The starting design is a 64-residue minibinder whose two helices lie against the helices of its target, an ESAT-6-like protein from Mycobacteriaceae. All structures and outcomes here are computed predictions, untested by experiment.

Target sequence: MIDRLVFDREHIDNTSRTLTEYSDQVSEAVHKVTAEVDRSEQSFQGVAGDQFRENTREWLKAAAELKDVLGEMSKWLSGVGQTYDDARAINRSMFD

Starting design: DKIEKKLKKAEKDFKEQKKAAKEEKEEDDGDKEDAEQIIELIDVIIDATDKLLEGIDTVEELFS

Predicted complex (target, then binder):
Amino acid sequence: MIDRLVFDREHIDNTSRTLTEYSDQVSEAVHKVTAEVDRSEQSFQGVAGDQFRENTREWLKAAAELKDVLGEMSKWLSGVGQTYDDARAINRSMFD
Amino acid sequence: DKIEKKLKKAEKDFKEQKKAAKEEKEEDDGDKEDAEQIIELIDVIIDATDKLLEGIDTVEELFS
Repeated sequence: MIDRLVFDREHIDNTSRTLTEYSDQVSEAVHKVTAEVDRSEQSFQGVAGDQFRENTREWLKAAAELKDVLGEMSKWLSGVGQTYDDARAINRSMFD
Repeated sequence: DKIEKKLKKAEKDFKEQKKAAKEEKEEDDGDKEDAEQIIELIDVIIDATDKLLEGIDTVEELFS
């Protein structure tokens, strides 16, 4: 059975809001992890400490990439919202 | 998809480091306090990673 994928403006806005909230959570997690790494430099030294900080740096890179993608998706959704309103007006005239 | 793989790899690497820290904690050689601190830090990161992966799945459902 074909699902009716109804993309109304409210669904697009809710999705954009969810992306923004998730991006904020990512930023908060990044901030918290960065603070923990800074604390570890004073008490956690040696080879194990160096490995921990290297692993954390890779994590931070992945988190930054995720945040960038979420920002692009949110920007894309904002543009889709405008395009959808225009397309809906056109489609309505075509489908009567 | 690429980001999810990177996060899963990072989580795997942290789980391996947590295992190594647990082994050091059980050693007689006495850096137990440092090992416990590492475990706590890694647990915070693993929990954050799980939340990020859950959020990625949610976003994928919205766009699929």

On the binder's first helix, I3 and L7 rest on the target stretch from A62 to V69, K6 forms a salt bridge with target E65, and F14 sits against target F52, N55, T56 and W59. The second helix runs along a largely hydrophobic strip, from target F44 past W59 and Y22 to M73. Each step makes substitutions in the best binder so far, called the parent.

Which direction does predicted binding move with Q to E at position 17, I to R at 38 and K to R at 51?

Result: Nowhere; it stays about flat, and the parent is kept. Binder Q17 hydrogen-bonds to target N55 and the A48 backbone, binder I38 rests on target F44, and binder K51 grazes target Y22. The variant cannot be placed reliably, so its tolerance of the new charges is unexplained.

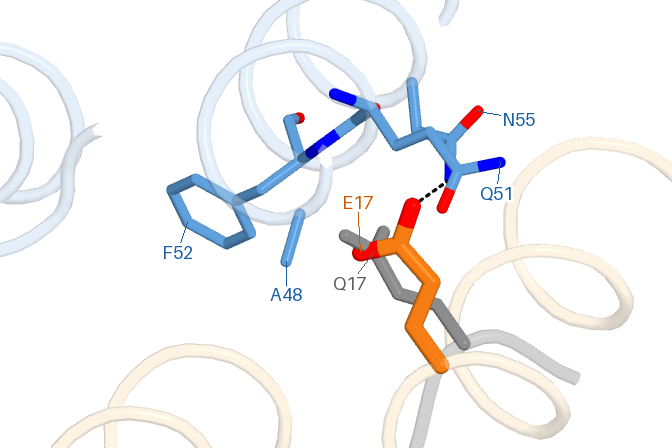
Q to E at position 17, with the old side chain gray, the new one orange, and target A48, Q51, F52 and N55 blue. Here and below, any dashes link polar atoms that lie close in one sampled model; the text counts only contacts that most of the models share.

In what direction, if any, would I to L at position 38, L to F at 52 and G to I at 55 move modelled binding?

Result: Upward, and this becomes the parent. Binder L38 reaches target F52 as well as F44. The binder's new F52 ring gains target A29 and A63 while giving up Y22, and binder I55 covers target Y22 and L70 where glycine had no side chain. Fuller hydrophobic coverage probably helps, though no substitution is isolated.

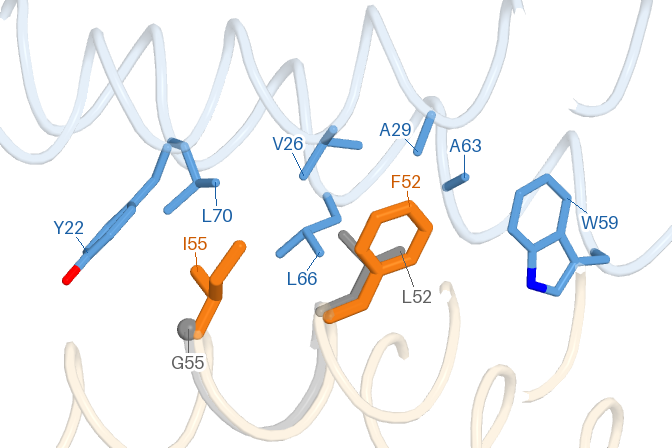
L to F at position 52 and G to I at 55, near target Y22, W59 and L70.

Is predicted complex formation favoured or disfavoured by I to T at position 3, F to Y at 14 and S to Y at 64?

Result: Disfavoured. Binder I3 lies on target E65, L66 and V69, and binder F14 meets the target's F52 and W59 rings. Hydroxyl groups may suit these sites poorly, but the variant's placement is uncertain.

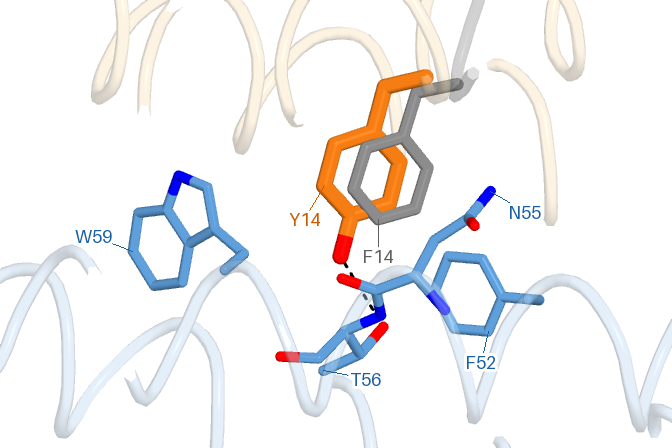
F to Y at position 14, near target F52 and W59.

Are D to R at position 13 and I to M at 45 expected to strengthen binding?

Result: No, they are probably neutral, and the parent stays. Binder position 13 still only brushes target N55. Binder M45 keeps isoleucine's contacts with target V33, F52 and W59 and adds T56, suggesting room for another hydrophobic shape.

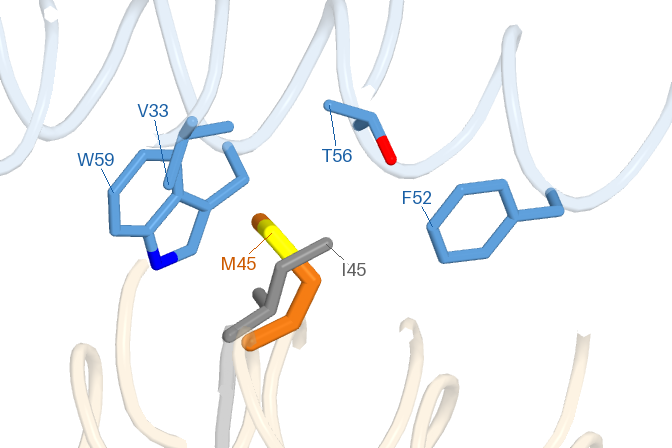
I to M at position 45, near target V33, F52, T56 and W59.

Which way does computed binding move with L to Y at position 41, I to T at 55 and F to V at 63?

Result: Downward. No dependable structure emerges. Tyrosine may crowd binder L41's site against target E36, F44 and F52, while the smaller side chains may cover less of target Y22 and M73.

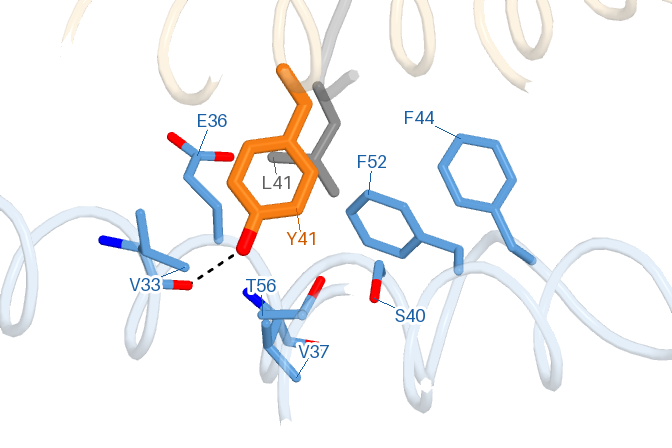
L to Y at position 41, near target E36, F44 and F52.

In what direction, if any, would Q to W at position 17, D to N at 34 and E to M at 60 shift predicted binding?

Result: Downward. Binder D34 and E60 hardly engage the target, whereas binder Q17 fits against target Q51 and F52. Tryptophan may be too bulky there, though the new contacts are unresolved.

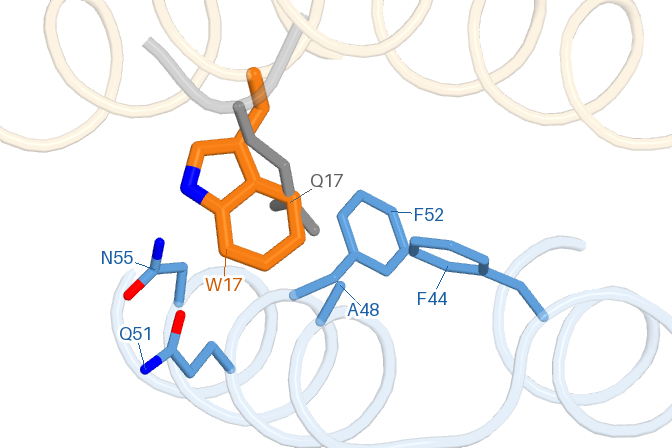
Q to W at position 17, near target Q51, F52 and N55.

Is the modelled complex favoured or disfavoured by F to N at position 14, T to I at 58 and S to E at 64?

Result: Disfavoured. Small, polar asparagine probably cannot replace binder F14's ring against target F52 and W59. The change at binder position 58, beside target Y22, may also matter; the variant has no trustworthy placement.

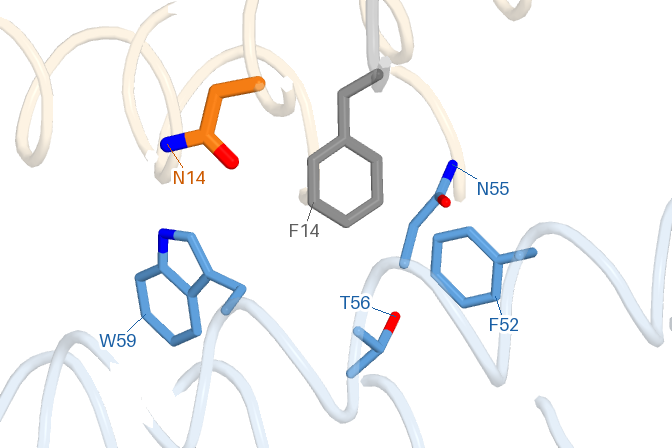
F to N at position 14, overlaid on the parent's pose near target F52 and W59.

Are D to L at position 34, I to H at 42 and F to V at 63 likely to strengthen predicted binding?

Result: No, they probably weaken it. Histidine brings polarity where binder I42 touches target F52, and valine may fall short of target L19, M73 and L77, which binder F63 reaches. With the new geometry uncertain, both explanations are tentative.

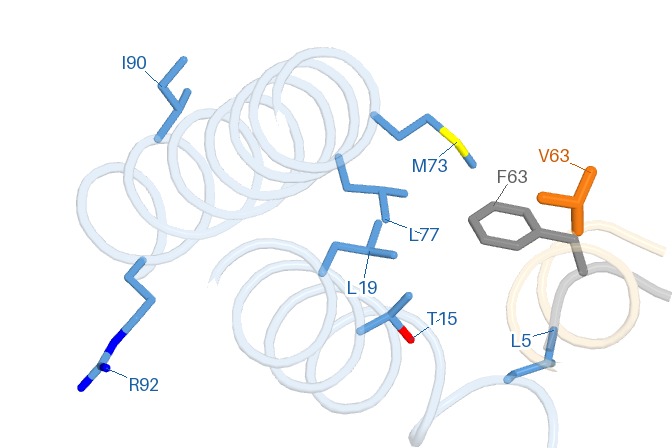
F to V at position 63, near target L19, M73 and L77.

Which direction does modelled binding take with L to D at position 7, Q to F at 17 and V to L at 59?

Result: Downward. Binder L7 rests on target A62, which offers a charge no partner. The larger side chains might also crowd target F52 and Y22, but no reliable arrangement shows this.

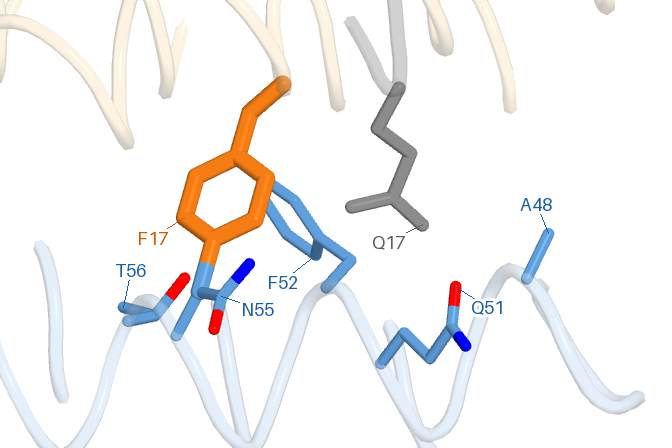
Q to F at position 17, near target Q51, F52 and N55.

Which way, if any, would L to R at position 7, I to E at 56 and E to Q at 60 move computed binding?

Result: Downward. Binder L7 and I56 cover target A62 and L66. Burying charges on this nonpolar patch is plausibly costly, although the variant's own contacts are unknown.

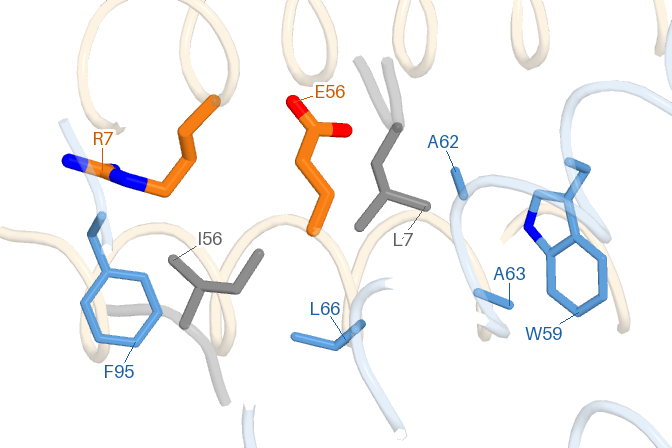
L to R at position 7 and I to E at 56, overlaid on the parent's pose near target A62 and L66.

Is predicted complex formation favoured or disfavoured by A to V at position 48, I to F at 56 and S to T at 64?

Result: Neither, so the parent stands. Binder V48 touches target W59 as alanine does, while binder F56 only skims target L66 despite its size. Gains elsewhere, including a hydrogen bond from binder Q37 to target S40, may compensate.

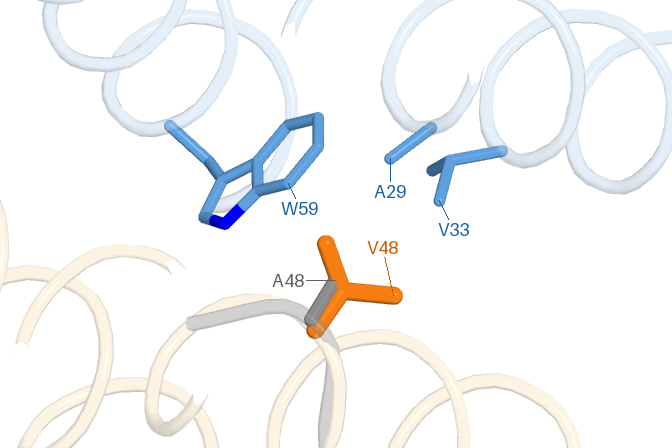
A to V at position 48, near target A29, V33 and W59.

Are D to N at position 1 and F to L at 63 expected to strengthen binding?

Result: Yes, by a large margin, and both are carried forward. Binder N1 just grazes target F95, where aspartate has no steady contact. Binder L63 keeps target M73 but leaves L19 and L77. Leucine may fit the helix end more comfortably, but the contacts do not explain so large a gain or show which substitution supplies it.

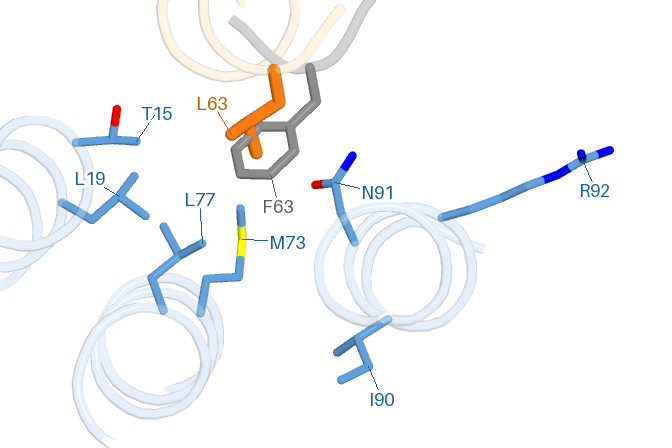
F to L at position 63, near target L19, M73 and L77.

Which direction does predicted binding move with D to N at position 13, Q to I at 17 and F to L at 52?

Result: Nowhere to speak of; the parent remains. Binder N13 gains a hydrogen bond to target N55, while binder I17 loses glutamine's hydrogen bonds but stays on target Q51 and F52. Binder L52 lets go of target A29. These changes may offset one another.

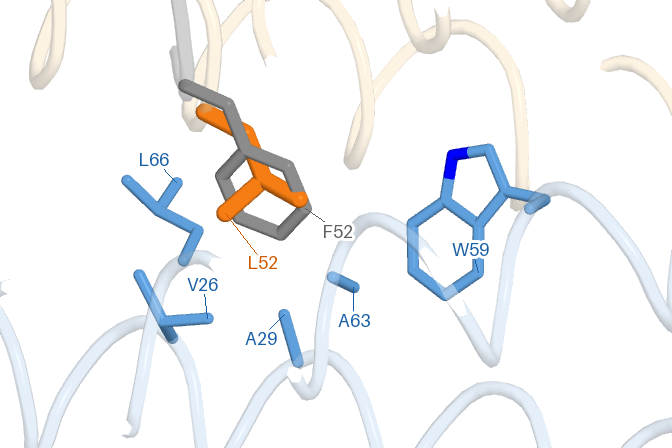
F to L at position 52, near target V26, A29 and W59.

In what direction, if any, would F to L at position 14, D to A at 34 and L to F at 63 move modelled binding?

Result: Downward. Binder L14 loses target T56 and W59, and binder A34 stays peripheral. Binder F63 regains target L19 and L77, contacts also present before the large predicted gain. Either the lost ring or the restored one could be responsible.

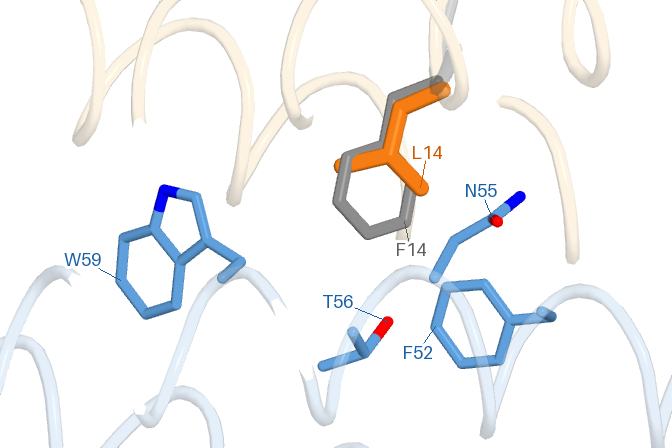
F to L at position 14, near target F52, T56 and W59.

Is the computed complex favoured or disfavoured by I to L at position 42, F to E at 52 and V to A at 59?

Result: Disfavoured. Binder L42 still meets target F52, but binder E52 loses target V26, A29 and A63, and binder A59 scarcely reaches target L19 and Y22. Thinner packing and a charge in nonpolar surroundings are likely causes.

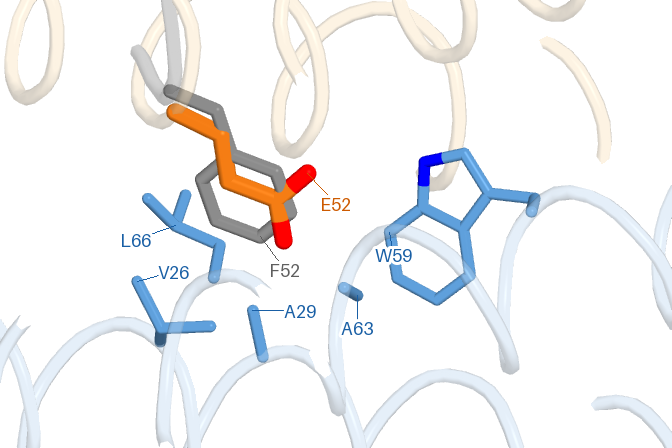
F to E at position 52, near target V26, W59 and L66.

Are Q to I at position 17, A to E at 48 and T to N at 58 likely to strengthen predicted binding?

Result: Yes, and this becomes the parent. Binder E48 keeps target W59, adds A29 and forms a salt bridge with K32. Binder N58 adds a hydrogen bond to target Y22, while binder I17 lies on target Q51 and F52 without glutamine's hydrogen bonds. The new polar pairings may help, but credit belongs to the set.

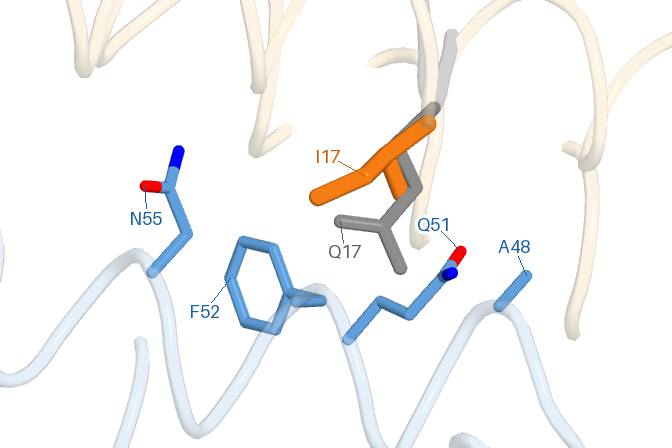
Q to I at position 17, near target Q51, F52 and N55.

Which way does computed binding move with I to L at position 45 and I to M at 55?

Result: It stays about level, and neither is kept. Binder L45 adds target T56, and binder M55 extends from target Y22 to Q25 and V26. The salt bridge to target K32 disappears, so either the added packing compensates or the bridge matters little.

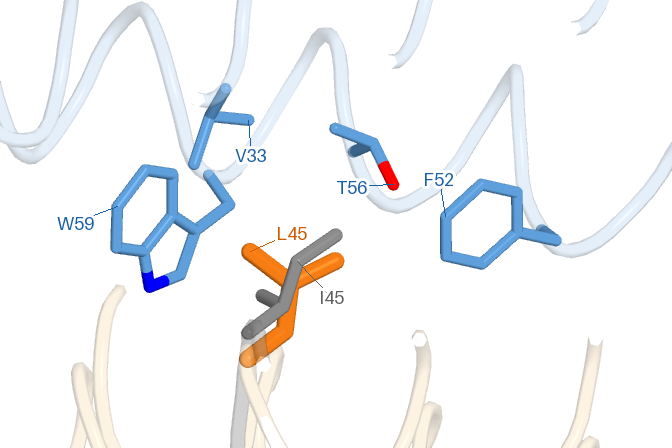
I to L at position 45, near target V33, F52, T56 and W59.

In what direction, if any, would D to S at position 28, D to G at 34 and F to L at 52 shift predicted binding?

Result: No clear direction; the parent holds. Binder position 28 remains off the interface, binder G34 leaves target S43, and binder L52 retains target V26, W59 and A63. Binder N58's hydrogen bond is lost, suggesting that it is dispensable.

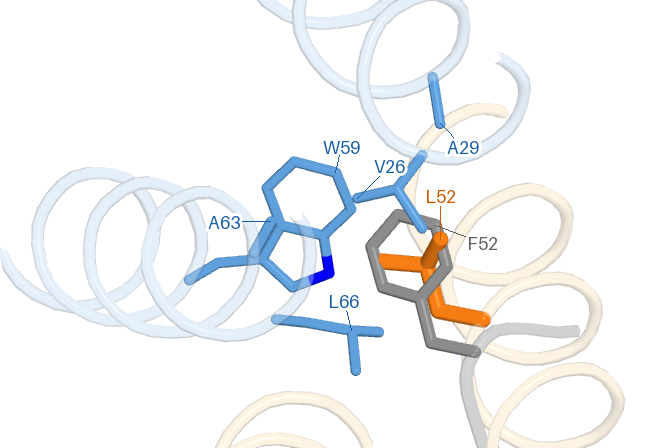
F to L at position 52, near target V26, W59 and A63.

Is modelled complex formation favoured or disfavoured by A to R at position 10, Q to H at 37 and L to M at 38?

Result: Neither, and the parent is retained. Binder R10 adds a hydrogen bond to target N55 and contact with E58, binder H37 hydrogen-bonds to target S40, and binder M38 keeps leucine's partners. The new bonds may merely replace bonds to water.

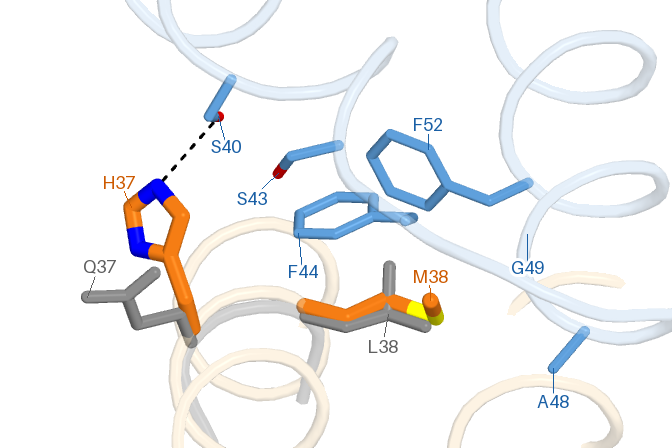
L to M at position 38 and Q to H at 37, near target S40, F44 and F52.

The best design overall carries N1, I17, L38, E48, F52, I55, N58 and L63. Its interface is confidently modelled, and it is predicted to bind far better than the start.

Final design: NKIEKKLKKAEKDFKEIKKAAKEEKEEDDGDKEDAEQLIELIDVIIDETDKFLEIIDNVEELLS

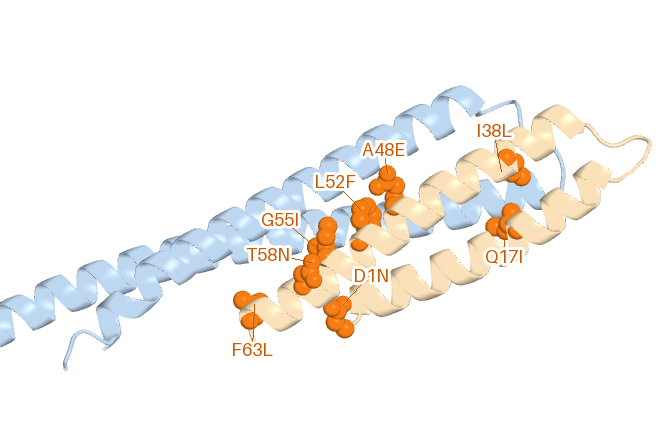
The final complex, with the target pale blue, the binder pale orange and side chains that differ from the start as orange spheres.

The predictions favour continuous hydrophobic cover of this target. Binder F14, L38, L41, I42 and I45 serve the region of target F44, F52 and W59, while binder F52, I55, I56, V59 and L63 continue across target L66, Y22 and M73. Binder I3 and L7 cover the stretch around target A62 and L66. Leucine or methionine appears tolerated at binder position 45, as does leucine at 52. The best design has isoleucine at 17 and leucine at 63, with polar partners at the margins: binder K6 for target E65, binder E48 for target K32 and binder N58 for target Y22.

The predictions argue against replacing binder F14, putting large rings at 17, placing charges at 7, 52 or 56, and shrinking 55 or 59, although each warning comes from combined substitutions. Extra contacts alone do not reliably improve predicted binding.